# Stepwise redesign of a nanobody against a muconolactone isomerase domain-containing protein

Target, a muconolactone isomerase domain-containing protein: MNSYMVVATFKDGVTQEEIRELIPAEQAQAKVLEEKGLLGVIKVAMPRRTVFIEAFAQDETDLASTIASLPLAKLWDLEFFATTPPAGTLPQ

Starting binder, a 114-residue nanobody: QVQLQESGGGLVQAGGSLRLSCAASGSISDDDKSGWYRQAPGKQREFVAISRDGVEMRAGSVKGRFTISRDNAKNTVYLQMNSLEPEDTAVYYCNVKKDDENYWGQGTQVTVSA

Predicted structure:
Amino acid sequence: MNSYMVVATFKDGVTQEEIRELIPAEQAQAKVLEEKGLLGVIKVAMPRRTVFIEAFAQDETDLASTIASLPLAKLWDLEFFATTPPAGTLPQ
Amino acid sequence: QVQLQESGGGLVQAGGSLRLSCAASGSISDDDKSGWYRQAPGKQREFVAISRDGVEMRAGSVKGRFTISRDNAKNTVYLQMNSLEPEDTAVYYCNVKKDDENYWGQGTQVTVSA
């Protein structure tokens, strides 16, 4: 499994009502993915309208499928970064 | 079988734009994966962007500069490339995954000069 940080920024024009309507389904799917070991830490950075998602996948194609399964994904501009622990850090 | 034909590559100066097209010989549906990869000389092929079910995802290295889109009625996938840099020089390949089969185009050369 490779580690990734996904940066999800809500598209222009997306309303709070649109987001709120999808939250129950988002939380349900996010829990499924977490239980499979495919999602880790999720952080929200409002007012920048950005969500940071730690994810795990065998490659970028699987990563894209995992993220696309989240109901909010259609509302996001998405990018990702392959990640590794910082050099010299002690195991946590 | 699906055949893919890329077009739109060429030589462009840094800061310029190109739009790549990938025409498919068969139907592409929203749940088919469509993507762009690139390979520079002496390097491994790397992922650029993917589209599926209205969700688009791209490598951080092309952040804000490249946009994938598609027109299912025309069975065509596009890559809009803006603010091109010499590091973007590569052969760009279209990829479609349909019915668990991967299809690849022959590639189109993009060369970005300083």
């Amino acid at each position: 499994m490779n580690s990734y940080m996904v940066v999800a920024t809500f598209k222009d024009g997306v309303t709070q009502e649109e987001i709120r309507e999808l939250i129950p389904a988002e939380q349900a799917q996010a829990k499924v993915l977490e239980e499979k070991g495919l999602l880790g830490v999720i952080k929200v950075a409002m007012p920048r309208r950005t969500v940071f998602i730690e994810a795990f996948a065998q490659d970028e194609t699987d990563l894209a499928s995992t993220i696309a399964s989240l109901p909010l994904a259609k509302l996001w501009d998405l990018e990702f970064f392959a990640t590794t622990p910082p050099a010299g850090t002690l195991p946590q | 079988q699906v055949q893919l034909q890329e077009s739109g590559g060429g030589l462009v100066q840094a800061g310029g734009s190109l739009r790549l097209s990938c025409a498919a010989s068969g139907s592409i549906s929203d749940d088919d994966k469509s993507g762009w990869y690139r390979q520079a000389p002496g390097k491994q092929r790397e992922f650029v962007a993917i589209s599926r079910d209205g969700v688009e995802m791209r490598a951080g290295s092309v952040k804000g500069r490249f946009t994938i889109s598609r027109d299912n009625a025309k069975n065509t996938v596009y890559l809009q490339m803006n603010s091109l840099e010499p590091e973007d020089t590569a052969v760009y390949y279209c990829n479609v995954k349909k019915d668990d089969e991967n299809y690849w185009g022959q590639g189109t050369q993009v060369t970005v000069s300083a």

The site on the target has two parts: a helical stretch from Glu60 to Lys74, and a strand from Leu78 to Phe81. The nanobody meets it mainly through CDR2, the second of its three complementarity-determining regions, and nearby framework residues. Numbering is sequential along each chain and follows no antibody scheme.

At the start, binder Arg58 and Gly60 form backbone hydrogen bonds with the target strand. Binder Ile50 and Val55 rest on the helical stretch, while Phe47 and Met57 touch both parts. Binder Lys33 and Tyr37 hydrogen-bond to target Ser65 and Thr61, respectively.

Nothing here is measured in the laboratory; all structures and binding effects are computational predictions. Each step makes one or two replacements in the parent sequence, meaning the best design so far, and is judged against it.

## Step 1: G54R/M57L

With G54R/M57L in place, the nanobody is predicted to bind worse. In its CDR2, Gly54 has no steady target contact, whereas Met57 lies against target Leu63, Ala64, Leu78 and Phe80. The variant cannot be placed reliably on the target, so its contacts are unknown and neither replacement can be singled out. Both are dropped.

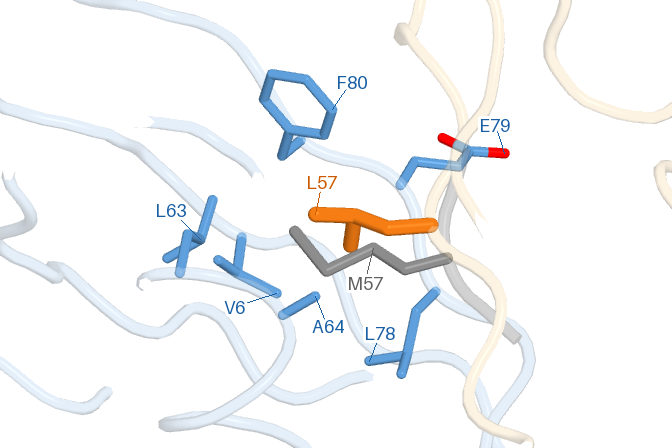
Binder M57L, with the old side chain in gray, the new one in orange, and target Val6, Leu63, Ala64, Leu78, Glu79 and Phe80 in blue. Throughout, dashed lines are the polar contacts of just the one model drawn; the text follows the consensus of the predictions, so the two can differ.

## Step 2: M57W

Carrying M57W, the nanobody is expected to be a weaker binder than the parent sequence. Again, no trustworthy bound arrangement emerges. Methionine can bend to fit the hydrophobic patch between the target's helix and strand, where a rigid tryptophan ring may be too bulky. The binder keeps Met57.

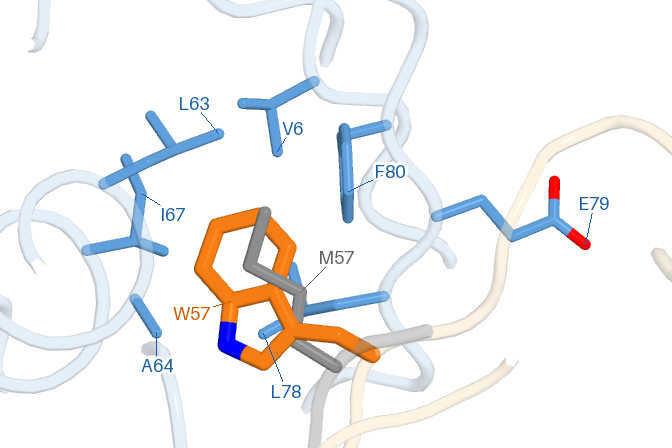
Binder M57W with target Val6, Leu63, Ala64, Ile67 and Leu78 to Phe80.

## Step 3: R52L

The predicted interface with R52L is far better than that of the parent sequence. Arginine at this CDR2 position only grazes target Ser65, but leucine settles against both Ser65 and Ala68. These small helix residues offer no negative charge to pair with arginine, so a compact nonpolar side chain probably covers them more favorably. R52L is carried forward.

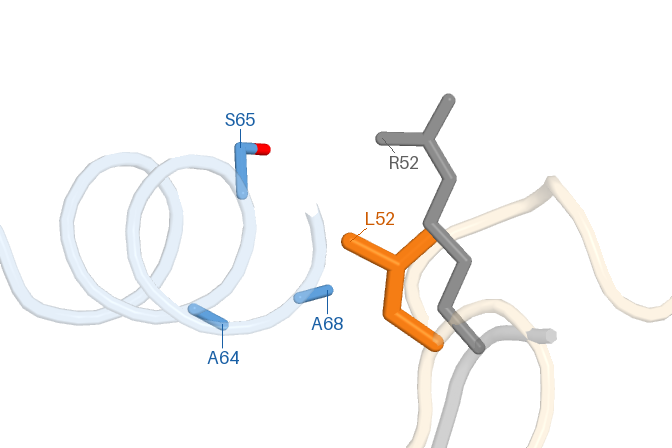
Binder R52L with target Ala64, Ser65 and Ala68.

## Step 4: L52W

In the model, L52W appears to leave the nanobody worse at binding. Tryptophan keeps leucine's contacts with target Ser65 and Ala68 and adds Ala64. Binder Lys33 and Ala59 gain packing on target Ser65 and Phe80, respectively, but binder Met57 loses target Ile67. The large ring may disturb the neighboring fit, a reminder that added contacts need not help. Leucine stays.

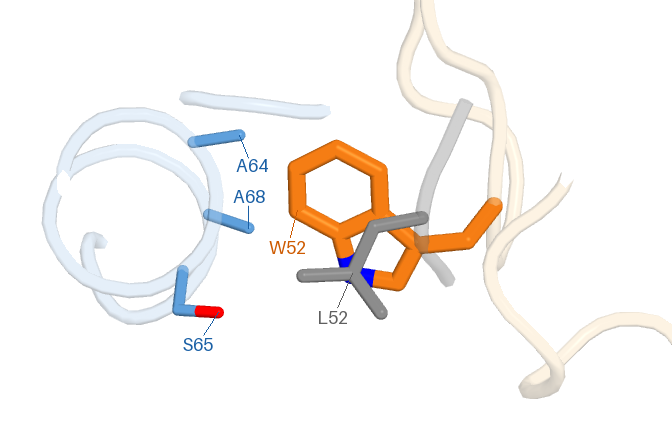
Binder L52W with target Ala64, Ser65 and Ala68.

## Step 5: L52W/D53Q

Predicted engagement of the target wanes with L52W/D53Q. Tryptophan here covers target Ser65 and Ala68, as leucine does. Next door in CDR2, Asp53 has a backbone hydrogen bond to target Lys74, while glutamine makes no lasting contact. Because L52W is unfavorable alone, the cost of losing that bond is unclear. Neither replacement is kept.

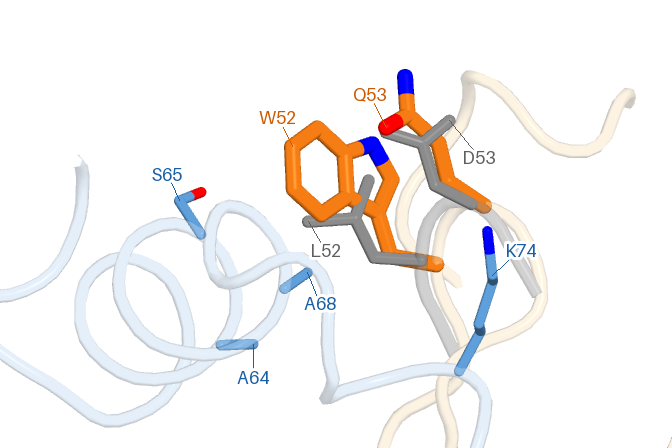
Binder L52W/D53Q with target Ala64, Ser65, Ala68 and Lys74.

## Step 6: S34V

Between S34V and the parent sequence, the predicted advantage goes to the variant. Neither serine nor valine at this CDR1 position steadily touches the target, but the adjacent binder Lys33 gains a hydrogen bond to the backbone of target Thr61. Valine favors an extended backbone and may help position its neighbor. S34V joins the parent sequence.

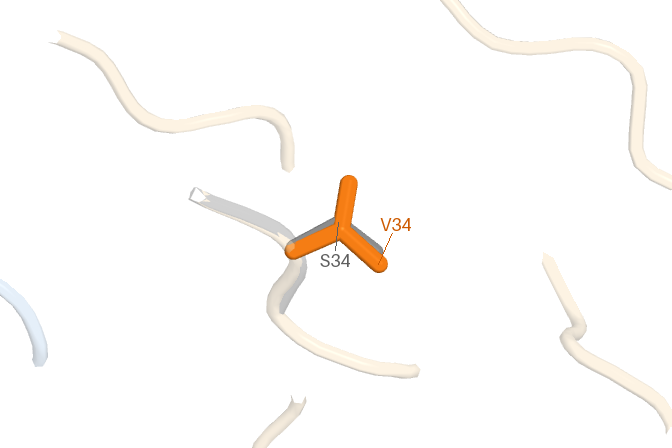
Binder S34V, with no target residue close enough to be drawn.

## Step 7: L52V/A59F

With L52V/A59F in place, the modelled nanobody binds worse. The shorter valine touches target Ala64 instead of Ser65 and Ala68. Farther along CDR2, Ala59 only brushes target Phe80, whereas phenylalanine packs against Phe80 and Phe81. Binder Lys33 also loses its bond to target Thr61. The aromatic contacts may fail to repay the losses on the helix, though the two effects are not separated. Both replacements are dropped.

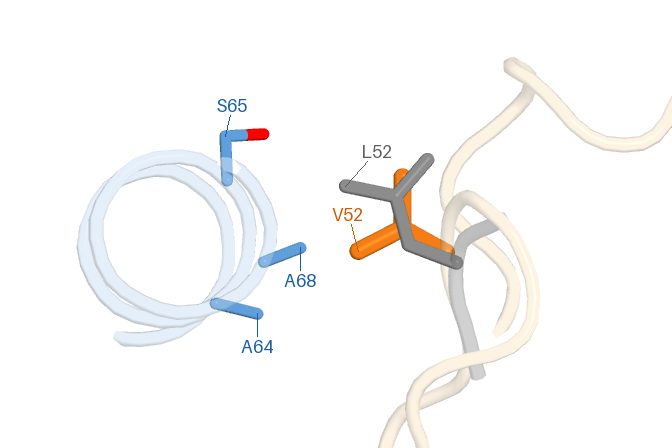
Binder L52V with target Ala64, Ser65 and Ala68.

## Step 8: D53E/A59V

Carrying D53E/A59V, the nanobody is predicted to bind about as well as the parent sequence. Binder Glu53 preserves the backbone hydrogen bond to target Lys74, and valine makes fuller contact than alanine with target Phe80. However, the bond from binder Lys33 to target Thr61 disappears. Small gains and losses may cancel, and the parent sequence stands.

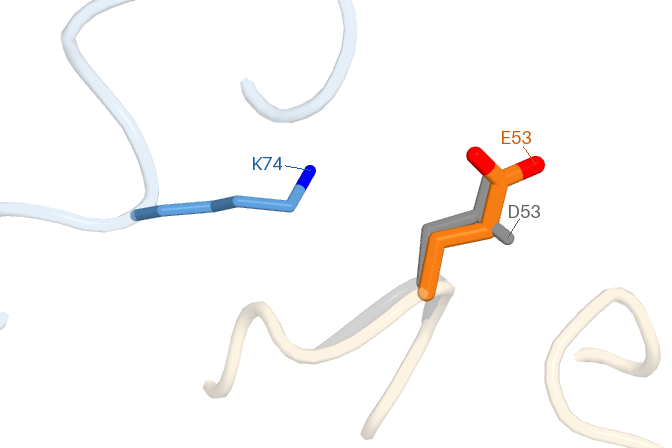
Binder D53E with target Lys74.

## Step 9: V55W/R58L

The computed interface for V55W/R58L is far worse than that of the parent sequence. Binder Val55 normally nestles against target Ala68, Ala73 and Lys74, while binder Arg58 pairs its backbone with target Leu78 and Phe80. The variant has no dependable docked structure. Crowding by tryptophan and loss of arginine's charge are both possible causes, and the pair is discarded.

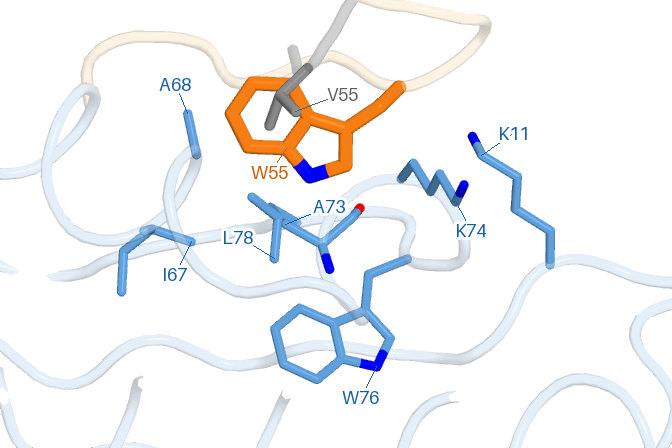
Binder V55W with target Lys11, Ile67, Ala68, Ala73, Lys74, Trp76 and Leu78.

## Step 10: R58E

In the model, R58E leaves the nanobody far worse at binding. The backbone bonds to target Leu78 and Phe80 survive, although binder Lys33 loses its bond to target Thr61. Target Glu79 lies between those two strand residues, so changing a positive side chain to a negative one plausibly turns attraction into repulsion. The binder retains Arg58.

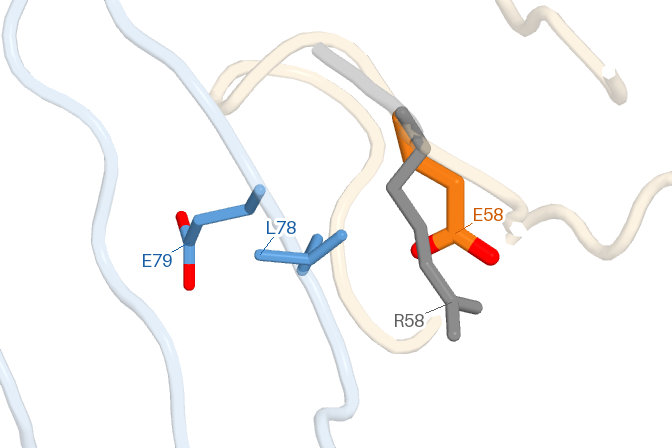
Binder R58E with target Leu78 and Glu79.

## Step 11: I50W

Predicted engagement falls sharply with I50W. Isoleucine at this CDR2 position sits against target Thr61 and Ala64. Tryptophan contacts target Ala64 and Ala68 instead, and binder Leu52 loses its own hold on that Ala68. The ring seems to compete with a neighbor that already fits well. I50W is set aside.

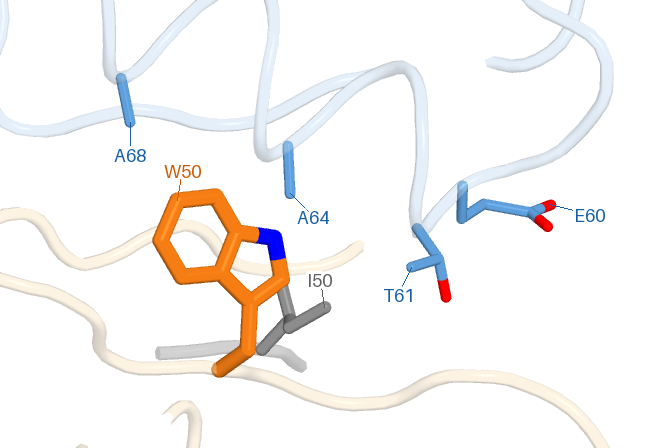
Binder I50W with target Glu60, Thr61, Ala64 and Ala68.

## Step 12: R58V

Between R58V and the parent sequence, the parent has a large predicted advantage. As with glutamate, backbone pairing with target Leu78 and Phe80 persists, and binder Lys33 loses its bond to target Thr61. Valine is neutral, so repulsion cannot explain both results. More likely, arginine itself contributes something, such as positive charge near target Glu79. It stays.

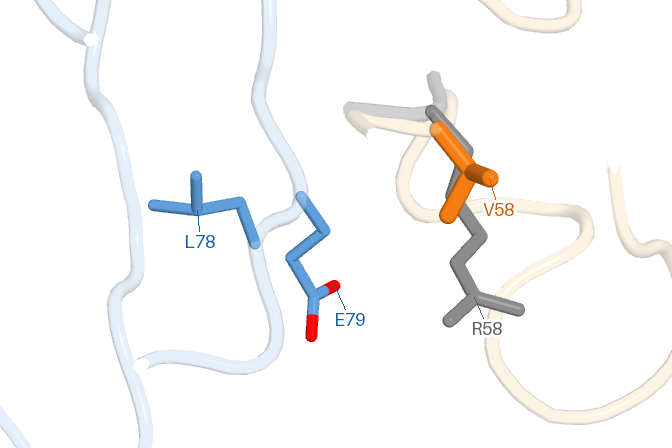
Binder R58V with target Leu78 and Glu79.

## Step 13: K97N

With K97N in place, the nanobody is expected to bind better. Lysine at this CDR3 position skims target Thr61 and Asp62, and asparagine skims only Thr61. Binder Tyr37 regains the hydrogen bond to target Thr61 seen in the starting design, while binder Ile50 stops packing on that residue. The benefit may come from this local adjustment, since the direct contacts explain little. K97N is carried forward.

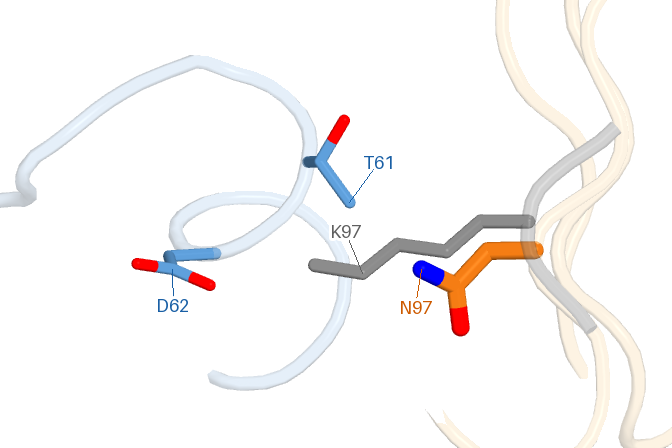
Binder K97N with target Thr61 and Asp62.

## Step 14: M57L

Carrying M57L, now by itself, the nanobody is predicted to be a far weaker binder than the parent sequence. Leucine keeps methionine's contacts with target Ala64, Leu78 and Phe80 and adds Leu63 and Glu79, but misses Ile67. The bond from binder Lys33 to target Thr61 also goes. Together with M57W, this suggests that the patch suits a slender, flexible chain and that hydrophobicity alone is insufficient. Methionine remains.

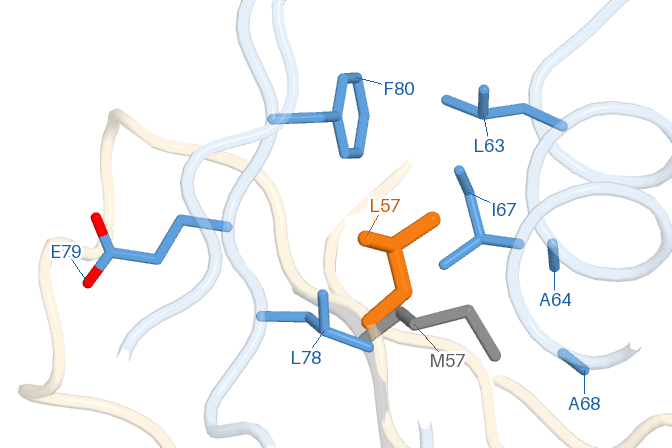
Binder M57L with target Leu63, Ala64, Ile67, Ala68 and Leu78 to Phe80.

## Step 15: E56Q/N97S

The modelled interface for E56Q/N97S is worse than that of the parent sequence. In CDR2, Glu56 lightly touches target Lys11 and Leu78, and glutamine keeps only the touch on Leu78. In CDR3, serine grazes target Thr61 just as asparagine does. These faint contacts do not explain the decline, and neither replacement is kept.

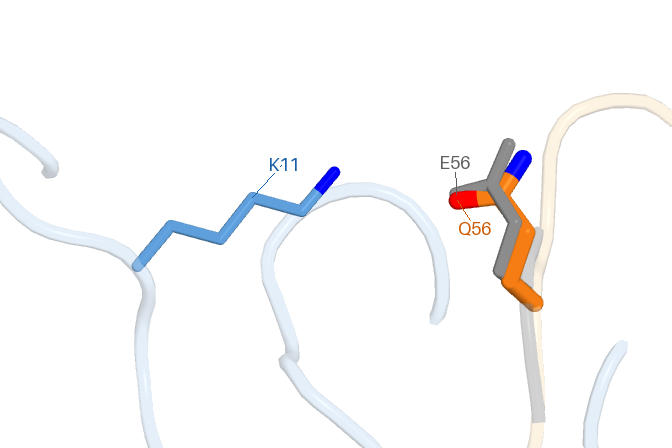
Binder E56Q with target Lys11.

## Step 16: I50L

In the model, I50L appears to make binding far worse. Both isomers contact target Ala64, but their neighbors respond differently: binder Leu52 loses target Ala68, and binder Met57 trades target Ile67 for Leu63. With I50W in mind, isoleucine's particular shape probably supports the surrounding CDR2 packing. Even a conservative replacement can be costly, and isoleucine is retained.

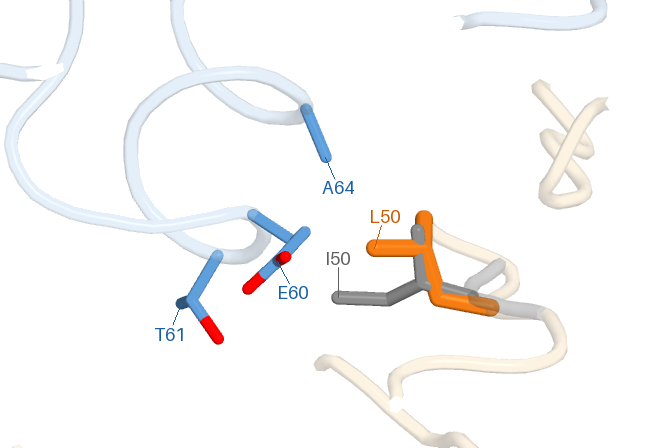
Binder I50L with target Glu60, Thr61 and Ala64.

## Step 17: L52Y/V55Y

Computed engagement drops steeply with L52Y/V55Y. Binder Tyr52 keeps target Ser65 and Ala68 and adds Ala64, while binder Tyr55 meets target Ala68, Ala73 and Lys74, as valine does. Elsewhere, binder Tyr37 loses its hydrogen bond to target Thr61, and binder Met57 loses target Ile67. The added bulk may shift the nanobody on the helix, though neither ring can be blamed individually. Both are dropped.

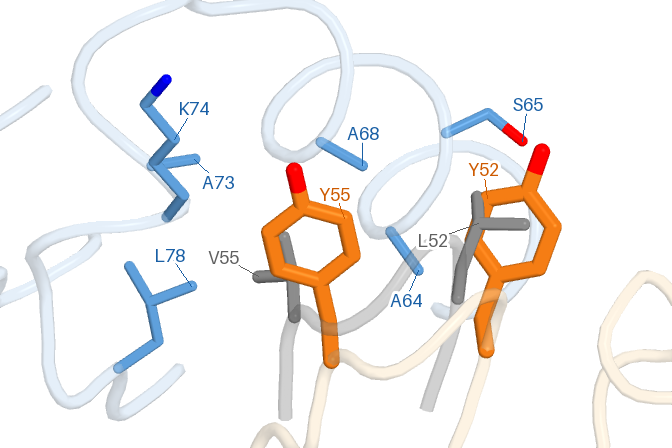
Binder L52Y/V55Y with target Ala64, Ser65, Ala68, Ala73, Lys74 and Leu78.

## Step 18: E56N/N102S

Between E56N/N102S and the parent sequence, the predicted advantage lies with the variant. Binder Asn56 still brushes target Leu78 but gives up glutamate's faint contact with target Lys11. Position 102, in CDR3, has no steady target contact before or after. The contacts reveal neither why the pair helps nor which replacement matters. Both are kept.

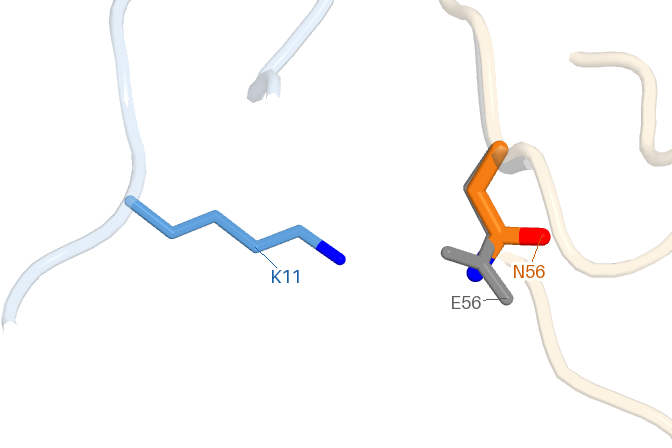
Binder E56N with target Lys11.

## The resulting design

The best design carries S34V/R52L/E56N/K97N/N102S. It is predicted to bind far better than the starting nanobody, and its interface is modelled with confidence.

Final sequence: QVQLQESGGGLVQAGGSLRLSCAASGSISDDDKVGWYRQAPGKQREFVAISLDGVNMRAGSVKGRFTISRDNAKNTVYLQMNSLEPEDTAVYYCNVNKDDESYWGQGTQVTVSA

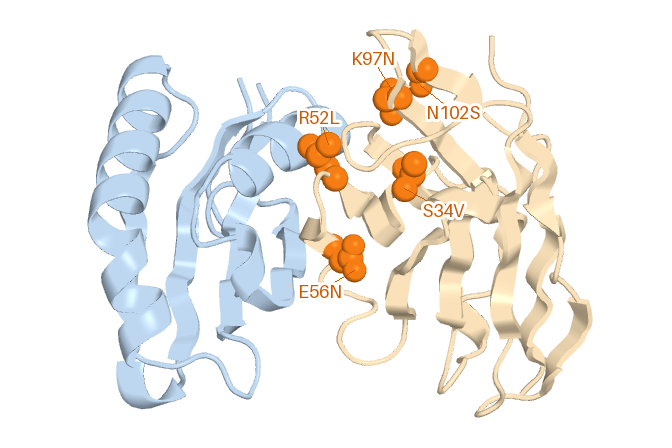
The whole final complex, with the target in pale blue, the binder in pale orange and the side chains that differ from the start as orange spheres.

## What this target wants from a binder

The predictions favor medium-sized, nonaromatic hydrophobic side chains in CDR2. Binder Ile50 covers target Ala64, binder Leu52 covers target Ser65 and Ala68, and binder Val55 meets target Ala68, Ala73 and Lys74. Leucine in place of arginine at position 52 gives the only large predicted gain in a single step. The binder's flexible Met57 spans helix and strand, touching target Ala64, Ile67, Leu78 and Phe80.

Along the target strand, the models favor backbone pairing through binder Arg58 and Gly60. Arginine's side chain also appears to matter, and in the final complex it forms a salt bridge with target Glu79. Binder Phe47 and Lys63 add packing, and binder Lys33, Tyr37 and Asp53 supply hydrogen bonds to the helical stretch, though of these five only Asp53 is ever varied. Positions with little direct contact deserve attention too, as S34V, K97N and E56N/N102S show.

The predictions argue against tryptophan at binder positions 50, 52 and 57, leucine at 50 or 57, and giving up Arg58. Aromatic rings at position 55 are also suspect, but appear only alongside other replacements. On this surface, a side chain that preserves its neighbors' fit is generally expected to serve better than one that simply touches more of the target.